# Swaps in a minibinder against a PilZ domain-containing protein

The target is a PilZ domain-containing protein from Oceanospirillaceae.

Target sequence: MSYNARQYQEKRHFIRMQIDAPASLRLSSGEEIDLTCLDLSSCGVQLQSDKPLPLGASAELCLSSCGGPVAPLSAKIKLCRHESISDSEYRTGAVIESFL

Starting minibinder: SYKKELKKIIEMLSEEKREKIKEALIKGEDELIKKAVEIVKDVAKENGYEDFAEDLEYLGKNTPKLARAVLAIVMFQ

Predicted structure:
């Protein structure tokens, strides 16, 4: 099996699911920030917000089930990557530390 | 997108299977979620979505809480 084929198979098991779902972030300060979860996997998330998020911070992500009978997903995450798209659009990558 | 593909598969389910999955999502027990994911995976595989079925199998086995959230987003909007 070539490098490309083996690497493709391993990448297959780390699925990034683009869901574009409303979410909220609770910082250790107690501040809550409403934002969008663009995608997630078993180990990471990409978030979109209208202001920058603090890199290196730990936070609790709550993936909304707005109005539905299913409890929201809660996860502890660590913000590790930041990208300014525009003055009002920021993307932040985070590692998922645990599901609550 | 993943959301779009999952929505297509959900539409292939019988009403009985959709209701069974919704009950599992509401209850939220990991073993019920795993069974619900298996139902979706089987329908995906039967309808030619084999790569997607493999992804669902991985998700259900390894992170049922995540599977619950993803299914709920699609099924309850």
């Amino acid at each position: 099996m070539s490098y490309n084929a083996r690497q493709y198979q391993e990448k297959r098991h780390f699925i990034r699911m683009q869901i574009d779902a409303p979410a909220s972030l609770r910082l250790s300060s107690g501040e809550e920030i409403d934002l969008t979860c663009l995608d997630l996997s078993s180990c990471g998330v990409q978030l979109q917000s209208d202001k920058p998020l603090p890199l290196g911070a730990s936070a609790e992500l709550c993936l909304s089930s707005c109005g539905g009978p299913v409890a929201p997903l809660s996860a502890k995450i660590k913000l590790c990557r930041h990208e300014s798209i525009s003055d009002s659009e920021y993307r932040t990558g985070a590692v998922i530390e645990s599901f609550l | 997108s993943y959301k779009k593909e999952l929505k297509k598969i959900i539409e292939m389910l019988s009403e009985e299977k959709r209701e069974k999955i919704k009950e599992a999502l509401i209850k939220g027990e990991d073993e019920l979620i795993k069974k619900a994911v298996e139902i979706v995976k089987d329908v995906a595989k039967e309808n030619g979505y084999e790569d997607f079925a493999e992804d669902l199998e991985y998700l259900g086995k390894n992170t049922p809480k995540l599977a619950r959230a993803v299914l709920a987003i699609v099924m309850f909007q």

All structures and binding effects described here are predicted by computation, and none has been measured in a laboratory.

## K3A+I26K+L66G

In the starting binder, K3 on helix 1 grazes target Q18, I26 on helix 2 rests on target P69, and L66 on helix 5 sits against target L40, S41, S42 and F99. With K3A+I26K+L66G, predicted affinity falls, and the starting design remains the parent, the best design so far. The variant cannot be placed reliably on the target. Glycine removes a broadly contacting side chain and tends to destabilize helices, making L66G a plausible cause, though the other swaps may contribute.

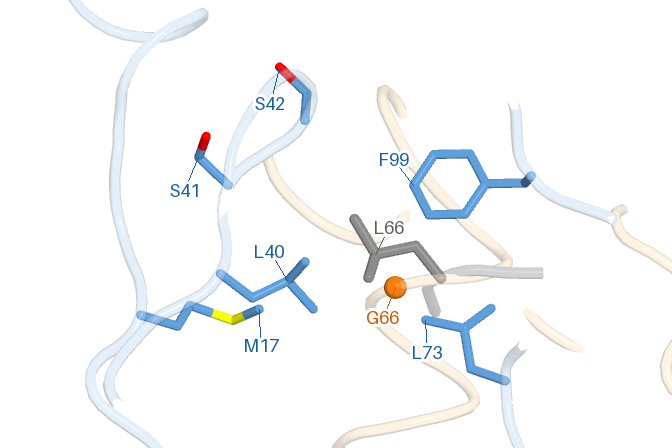
L66G is shown with the old residue in gray, the new one in orange, and target residues including L40, S41, S42 and F99 in blue. These views use one predicted model apiece and draw its polar contacts as dashes; only those that persist from model to model count as bonds in the text.

## Y2D+L66K

Y2D+L66K puts charges in place of binder Y2, which contacts target I15 and M17, and of the same leucine. This variant is expected to be a weaker binder and is dropped. Its placement is also uncertain, so its contacts are unknown. Burying charge against largely nonpolar surfaces is probably costly, and both results at binder position 66 fit a need for a hydrophobic side chain.

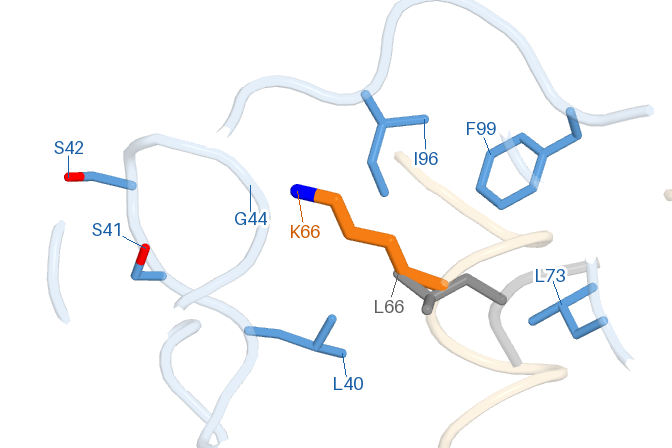
L66K is shown with target residues including L40, S41, S42 and F99.

## K65V

K65V shortens a helix 5 side chain that lies against target F99 and L100. Predicted affinity rises, and the variant becomes the parent. The valine keeps the contact with target F99, while binder L66 loses its own. Elsewhere, binder S1 now meets target Q18, and binder K3 gains a backbone-to-backbone hydrogen bond with target Q18 and a contact with target I19. A compact nonpolar residue may suit the phenylalanine ring better than lysine does, although the benefit could also come through the new N-terminal contacts.

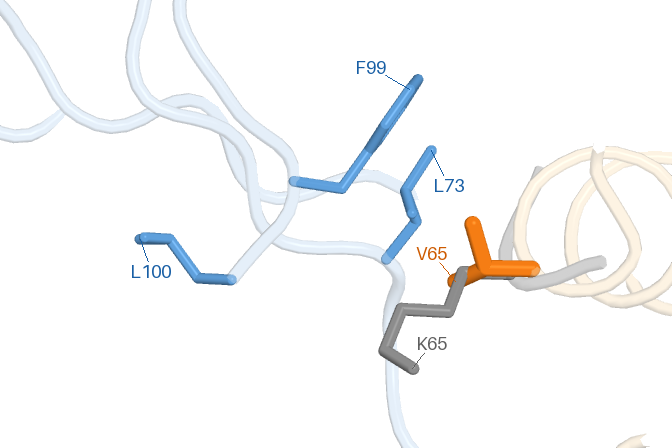
K65V appears with target L73, F99 and L100.

## I26R+D55A+T63K+R68E

These swaps all alter charge. In the parent, I26 touches target P69, T63 touches target F99 and R68 touches target V70, while D55 lies against target H13 and I15 and hydrogen-bonds to the histidine. Predicted affinity falls sharply, so the parent stays. No reliable bound arrangement emerges. The removal of a hydrogen-bonding group and the new charges beside nonpolar residues are both possible causes, and their effects cannot be separated.

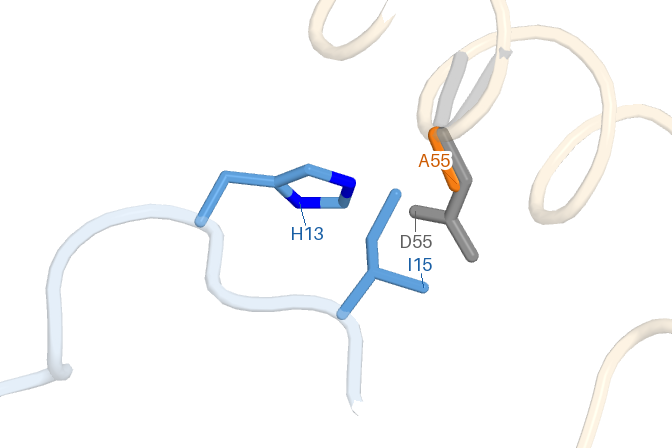
D55A is shown with target H13 and I15, with the variant laid onto the parent's pose.

## Y2F+F76Y

Y2F removes a hydroxyl from the ring beside target I15 and M17, and F76Y adds one to the ring beside target P69 and V70. The result is expected to be a stronger binder, and both swaps are carried forward. Binder F2 retains only target M17, binder Y76 adds target G68 to the earlier contacts, and binder L25 reaches target V70. The tyrosine's wider coverage of this target loop may help, but neither swap is tested alone.

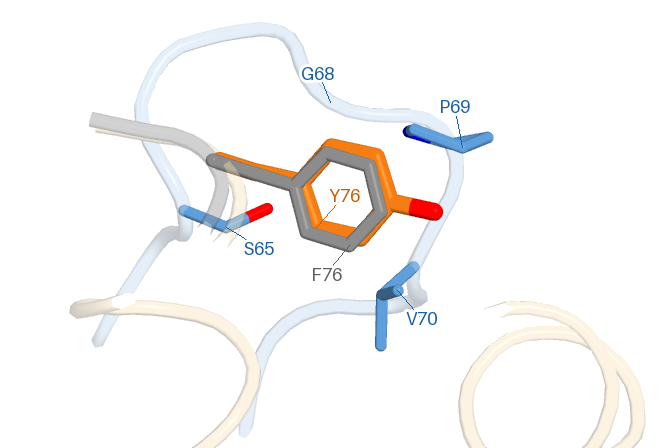
F76Y is drawn with target S65, G68, P69 and V70.

## K4R+K8E+E23K+V37A

K4R and K8E lie on helix 1, E23K on helix 2 and V37A on helix 3, all at positions with no persistent target contact. Predicted affinity rises, and all four swaps enter the parent. The new residues make no lasting contact either, so the interface does not explain the gain. An effect on the binder's own fold or charge distribution is possible.

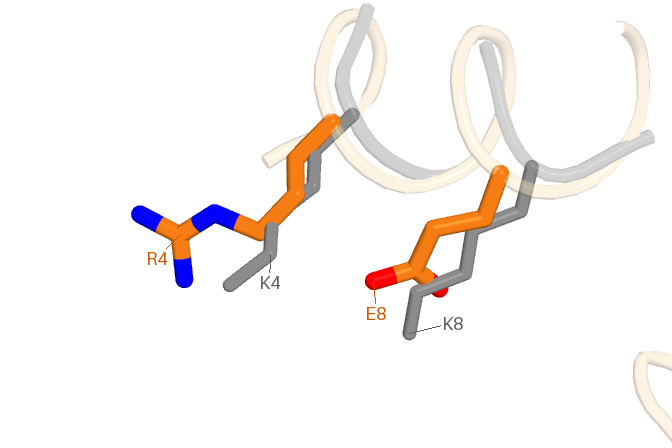
K4R and K8E are shown, with no target residue near enough to draw.

## L56I

L56I replaces a helix 4 leucine that does not consistently touch the target. Predicted affinity is essentially unchanged, and the parent keeps its leucine. Isoleucine does not engage the target either, and its similar size and hydrophobicity probably make the exchange easy to tolerate.

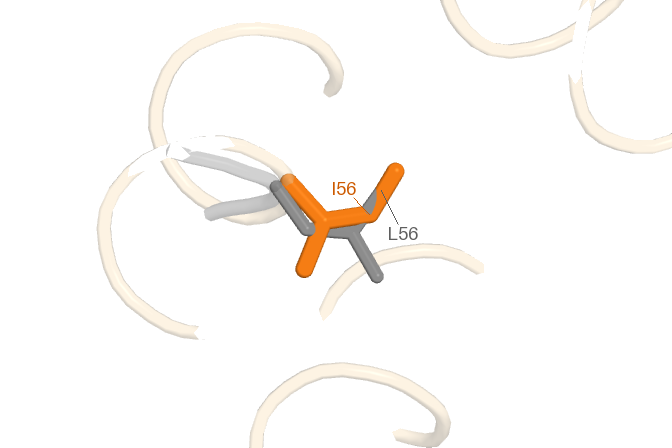
L56I is shown, with no target residue within drawing range.

## Y58W+V70L

Y58W+V70L enlarges two binder residues: Y58 on helix 4, which rests against target H13 and I15, and V70 on helix 5, which meets target M17. The variant is expected to be a much weaker binder and is discarded. Binder L70 still reaches target M17, but W58 touches target R12 in place of the tyrosine's partners. The larger ring may not fit where tyrosine does, and crowding by the leucine is also possible.

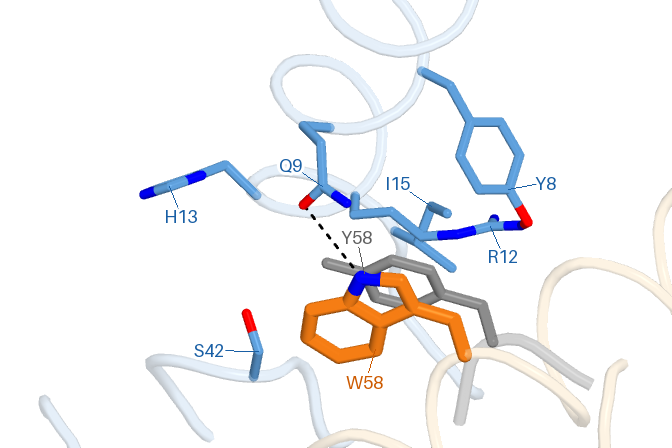
Y58W appears with target residues including R12, H13 and I15.

## Y58R+Q77F

Y58R removes the ring that contacts target H13 and I15, while Q77F replaces the binder's terminal glutamine, which hydrogen-bonds to the backbone of target S64. Predicted affinity falls, and neither swap is kept. Binder R58 finds no stable partner, and F77 lies against target S65 and C66 without the hydrogen bond. Contact with target F99 passes from binder L66 to T63. The new contacts apparently do not make up for those lost.

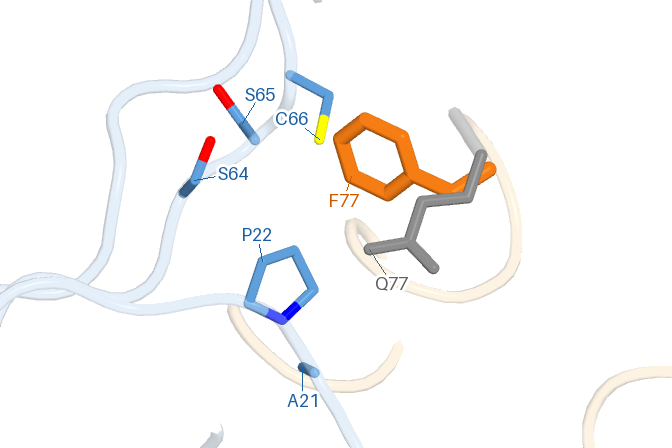
Q77F is drawn with target residues including S64, S65 and C66.

## K3L+Y58N+R68N

In the parent, K3 touches target I19 and hydrogen-bonds to the backbone of target Q18, I19 and D20. Binder Y58 contacts target H13 and I15, and R68 contacts target V70. Swapping all three makes predicted affinity fall steeply, and the parent stands.

Binder L3 still touches target I19 but loses the hydrogen bonds, and neither asparagine holds a target contact. Binder S1 leaves target Q18, binder L25 and A72 leave target V70, and binder A72 and I73 meet target P72. Loss of the N-terminal hydrogen bonds and of the tyrosine ring could each contribute.

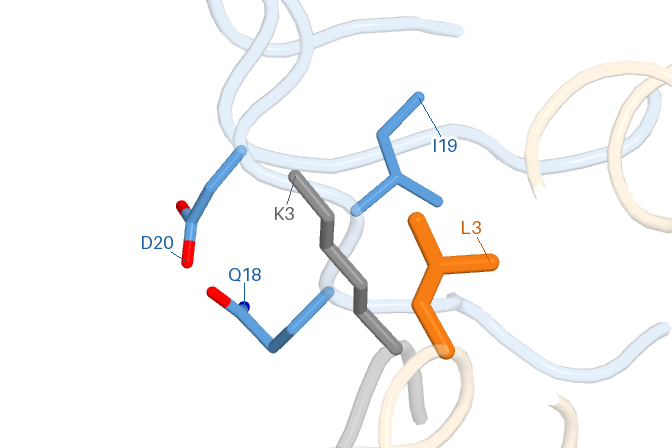
K3L is shown with target Q18, I19 and D20.

## F2L+D55Y+L59F

These swaps surround one target patch, where binder F2 and L59 touch target M17 and binder D55 touches target I15. A far weaker binder is predicted, so the swaps are dropped. All three positions keep their partners, with Y55 adding target Y8 and F59 adding target I15. However, binder S1, Y58 and L66 lose target Q18, H13 and F99 respectively, and binder T63 picks up F99. The added bulk on helix 4 may push neighboring contacts out of place.

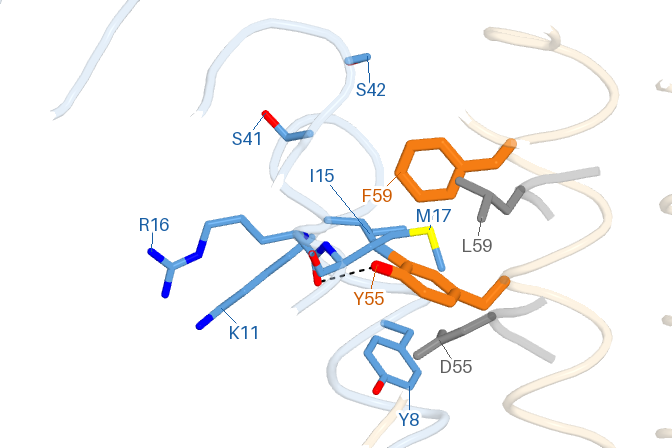
D55Y and L59F appear with target residues including Y8, I15 and M17.

## E54K+A72Q

E54K reverses a helix 4 charge that has no regular target partner, and A72Q lengthens a helix 5 residue that touches target V70. Predicted affinity falls, leaving the parent in place. Binder K54 remains unengaged, while Q72 keeps the valine contact and hydrogen-bonds to the backbone of target A71. Meanwhile binder L25 and R68 lose target V70, and Y76 loses target P69. The glutamine may gain its bond at the cost of the fit along this loop, though the charge reversal could also matter.

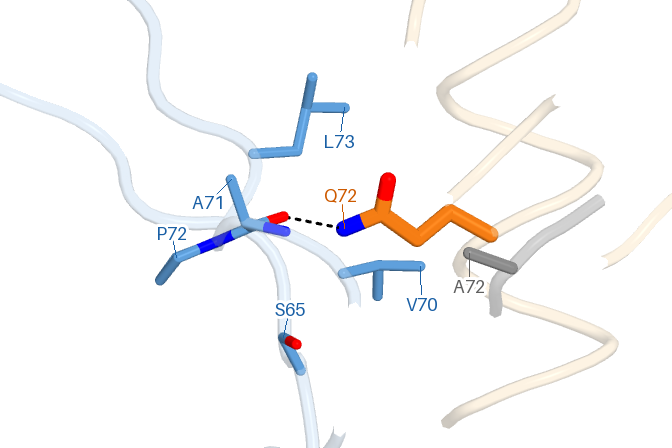
A72Q is drawn with target residues including V70, A71 and P72.

## F2S+D51W+Y58Q+Q77F

Before these swaps, binder F2 touches target M17, Y58 touches target H13 and I15, Q77 hydrogen-bonds to the backbone of target S64, and D51 has no lasting contact. Predicted affinity falls by a wide margin, and the variant is set aside.

Binder S2 keeps target M17 and hydrogen-bonds to the backbone of target Q18. Binder W51 stays unengaged, Q58 only brushes target I15, and F77 again meets target S65 and C66. Binder L66 loses target M17 and F99, the latter now touched by binder T63. Replacing two interface rings with smaller polar groups probably sacrifices useful packing.

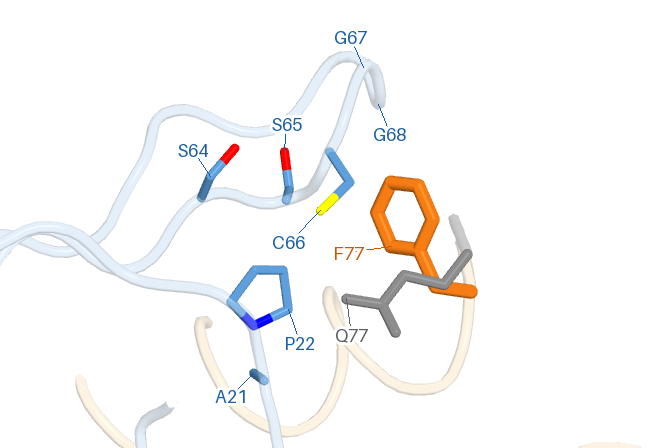
Q77F is shown with target residues including S64, S65, C66 and G67.

## I26F+T63E+A72S

I26F enlarges the residue beside target P69, T63E adds charge at a loop position with no stable contact in this parent, and A72S adds a hydroxyl beside target V70. The variant is expected to be a stronger binder and becomes the parent.

Binder F26 has no persistent target contact, and E63 only skims target S42. Binder S72, A69 and I73 all gain target P72, while binder L25, R68 and Y76 release target V70. Helix 5 may sit better against the proline, but a similar shift accompanied the steep fall with K3L+Y58N+R68N, so it does not ensure a gain.

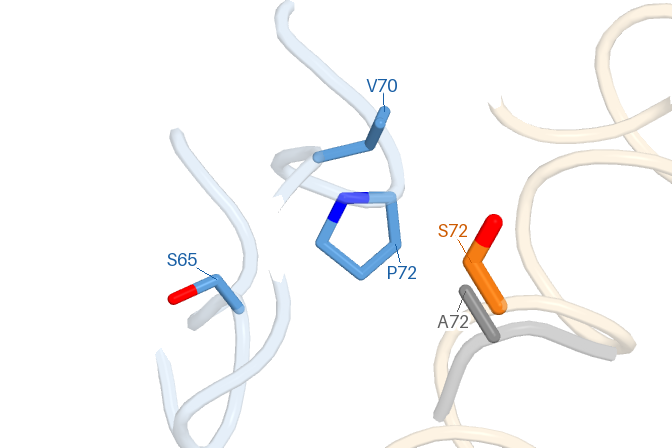
A72S appears with target S65, V70 and P72.

## S72G

S72G removes the binder side chain that rests on target P72. Predicted affinity holds about level, and the parent retains serine. Glycine makes only marginal contact with the proline, binder A69 loses it, and binder I73 gains target L63. The serine hydroxyl therefore seems dispensable, or its loss is offset by repacking nearby.

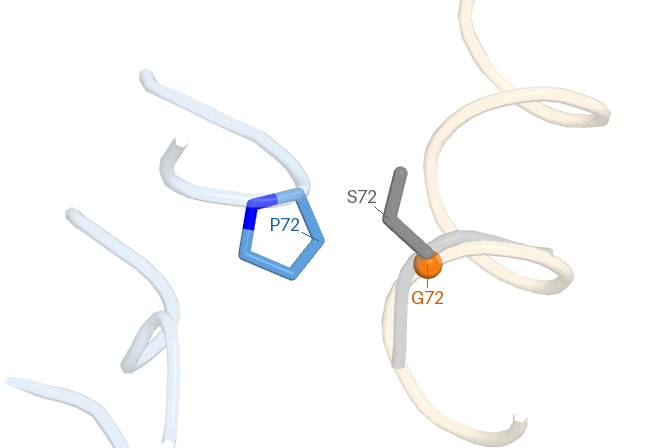
S72G is drawn with target P72.

## V65M+I73F

V65M+I73F enlarges two helix 5 residues, V65 against target F99 and I73 against target I19 and P72. Predicted affinity falls sharply, and the parent is retained. Binder M65 keeps its partner, and F73 adds target M17, A21 and L63. Binder F2 and K3 gain target I15 and M17 respectively, and D55 hydrogen-bonds to target H13. Yet binder S1 loses target Q18, and K3 loses both its backbone bond to Q18 and its contact with target I19. The larger ring may displace the binder's N-terminus, a cost that the extra contacts apparently cannot repay.

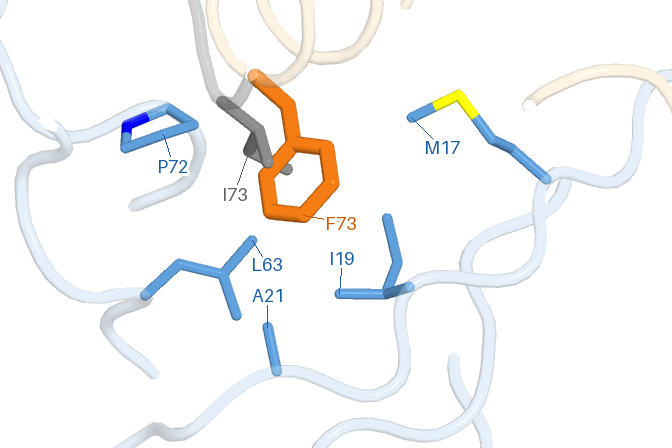
I73F is shown with target M17, I19, A21, L63 and P72.

## Y2F+K4R+K8E+E23K+I26F+V37A+T63E+K65V+A72S+F76Y

The best design overall carries these ten swaps. It is expected to be a much stronger binder than the starting design, and its interface is modelled with confidence.

Final sequence: SFKRELKEIIEMLSEEKREKIKKALFKGEDELIKKAAEIVKDVAKENGYEDFAEDLEYLGKNEPVLARAVLSIVMYQ

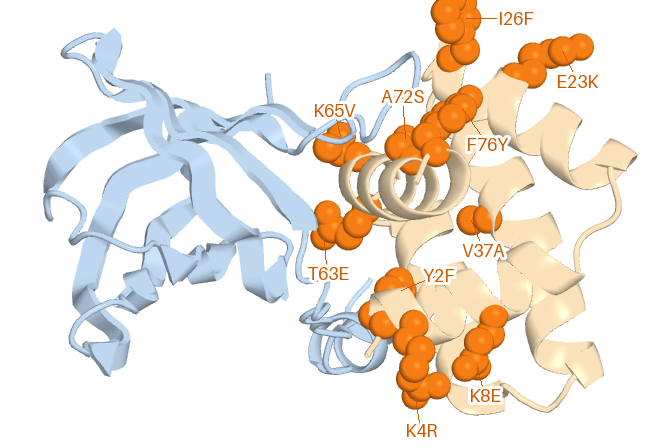
The final complex is shown with the target in pale blue, the binder in pale orange, and side chains that differ from the start as orange spheres.

The predictions favor a mostly nonpolar helix 5 face with moderately sized side chains. Binder V65 covers target F99, L66 spans target M17, L40, S41, S42 and F99, V70 meets target M17, and I73 meets target I19 and P72. Small residues at binder positions 69 and 72 lie against target P72, and the ring of Y76 covers target G68 and P69.

On helix 4, they favor Y58, which contacts target H13 and I15 and hydrogen-bonds to the histidine's backbone, supported by binder D55 and L59. Every variant replacing this tyrosine has lower predicted affinity, although each includes other swaps. At the binder's N-terminus, they favor an aromatic F2 against target M17, with S1 touching target Q18 and K3 bonded to its backbone.

The predictions argue against glycine or charge at binder position 66, small polar residues at position 2, phenylalanine at 77, and extra bulk at 55, 59, 70, 72 or 73, though these cautions all come from combined swaps. Above all, they disfavor gaining local contacts at the expense of those made by binder K3 and Y58.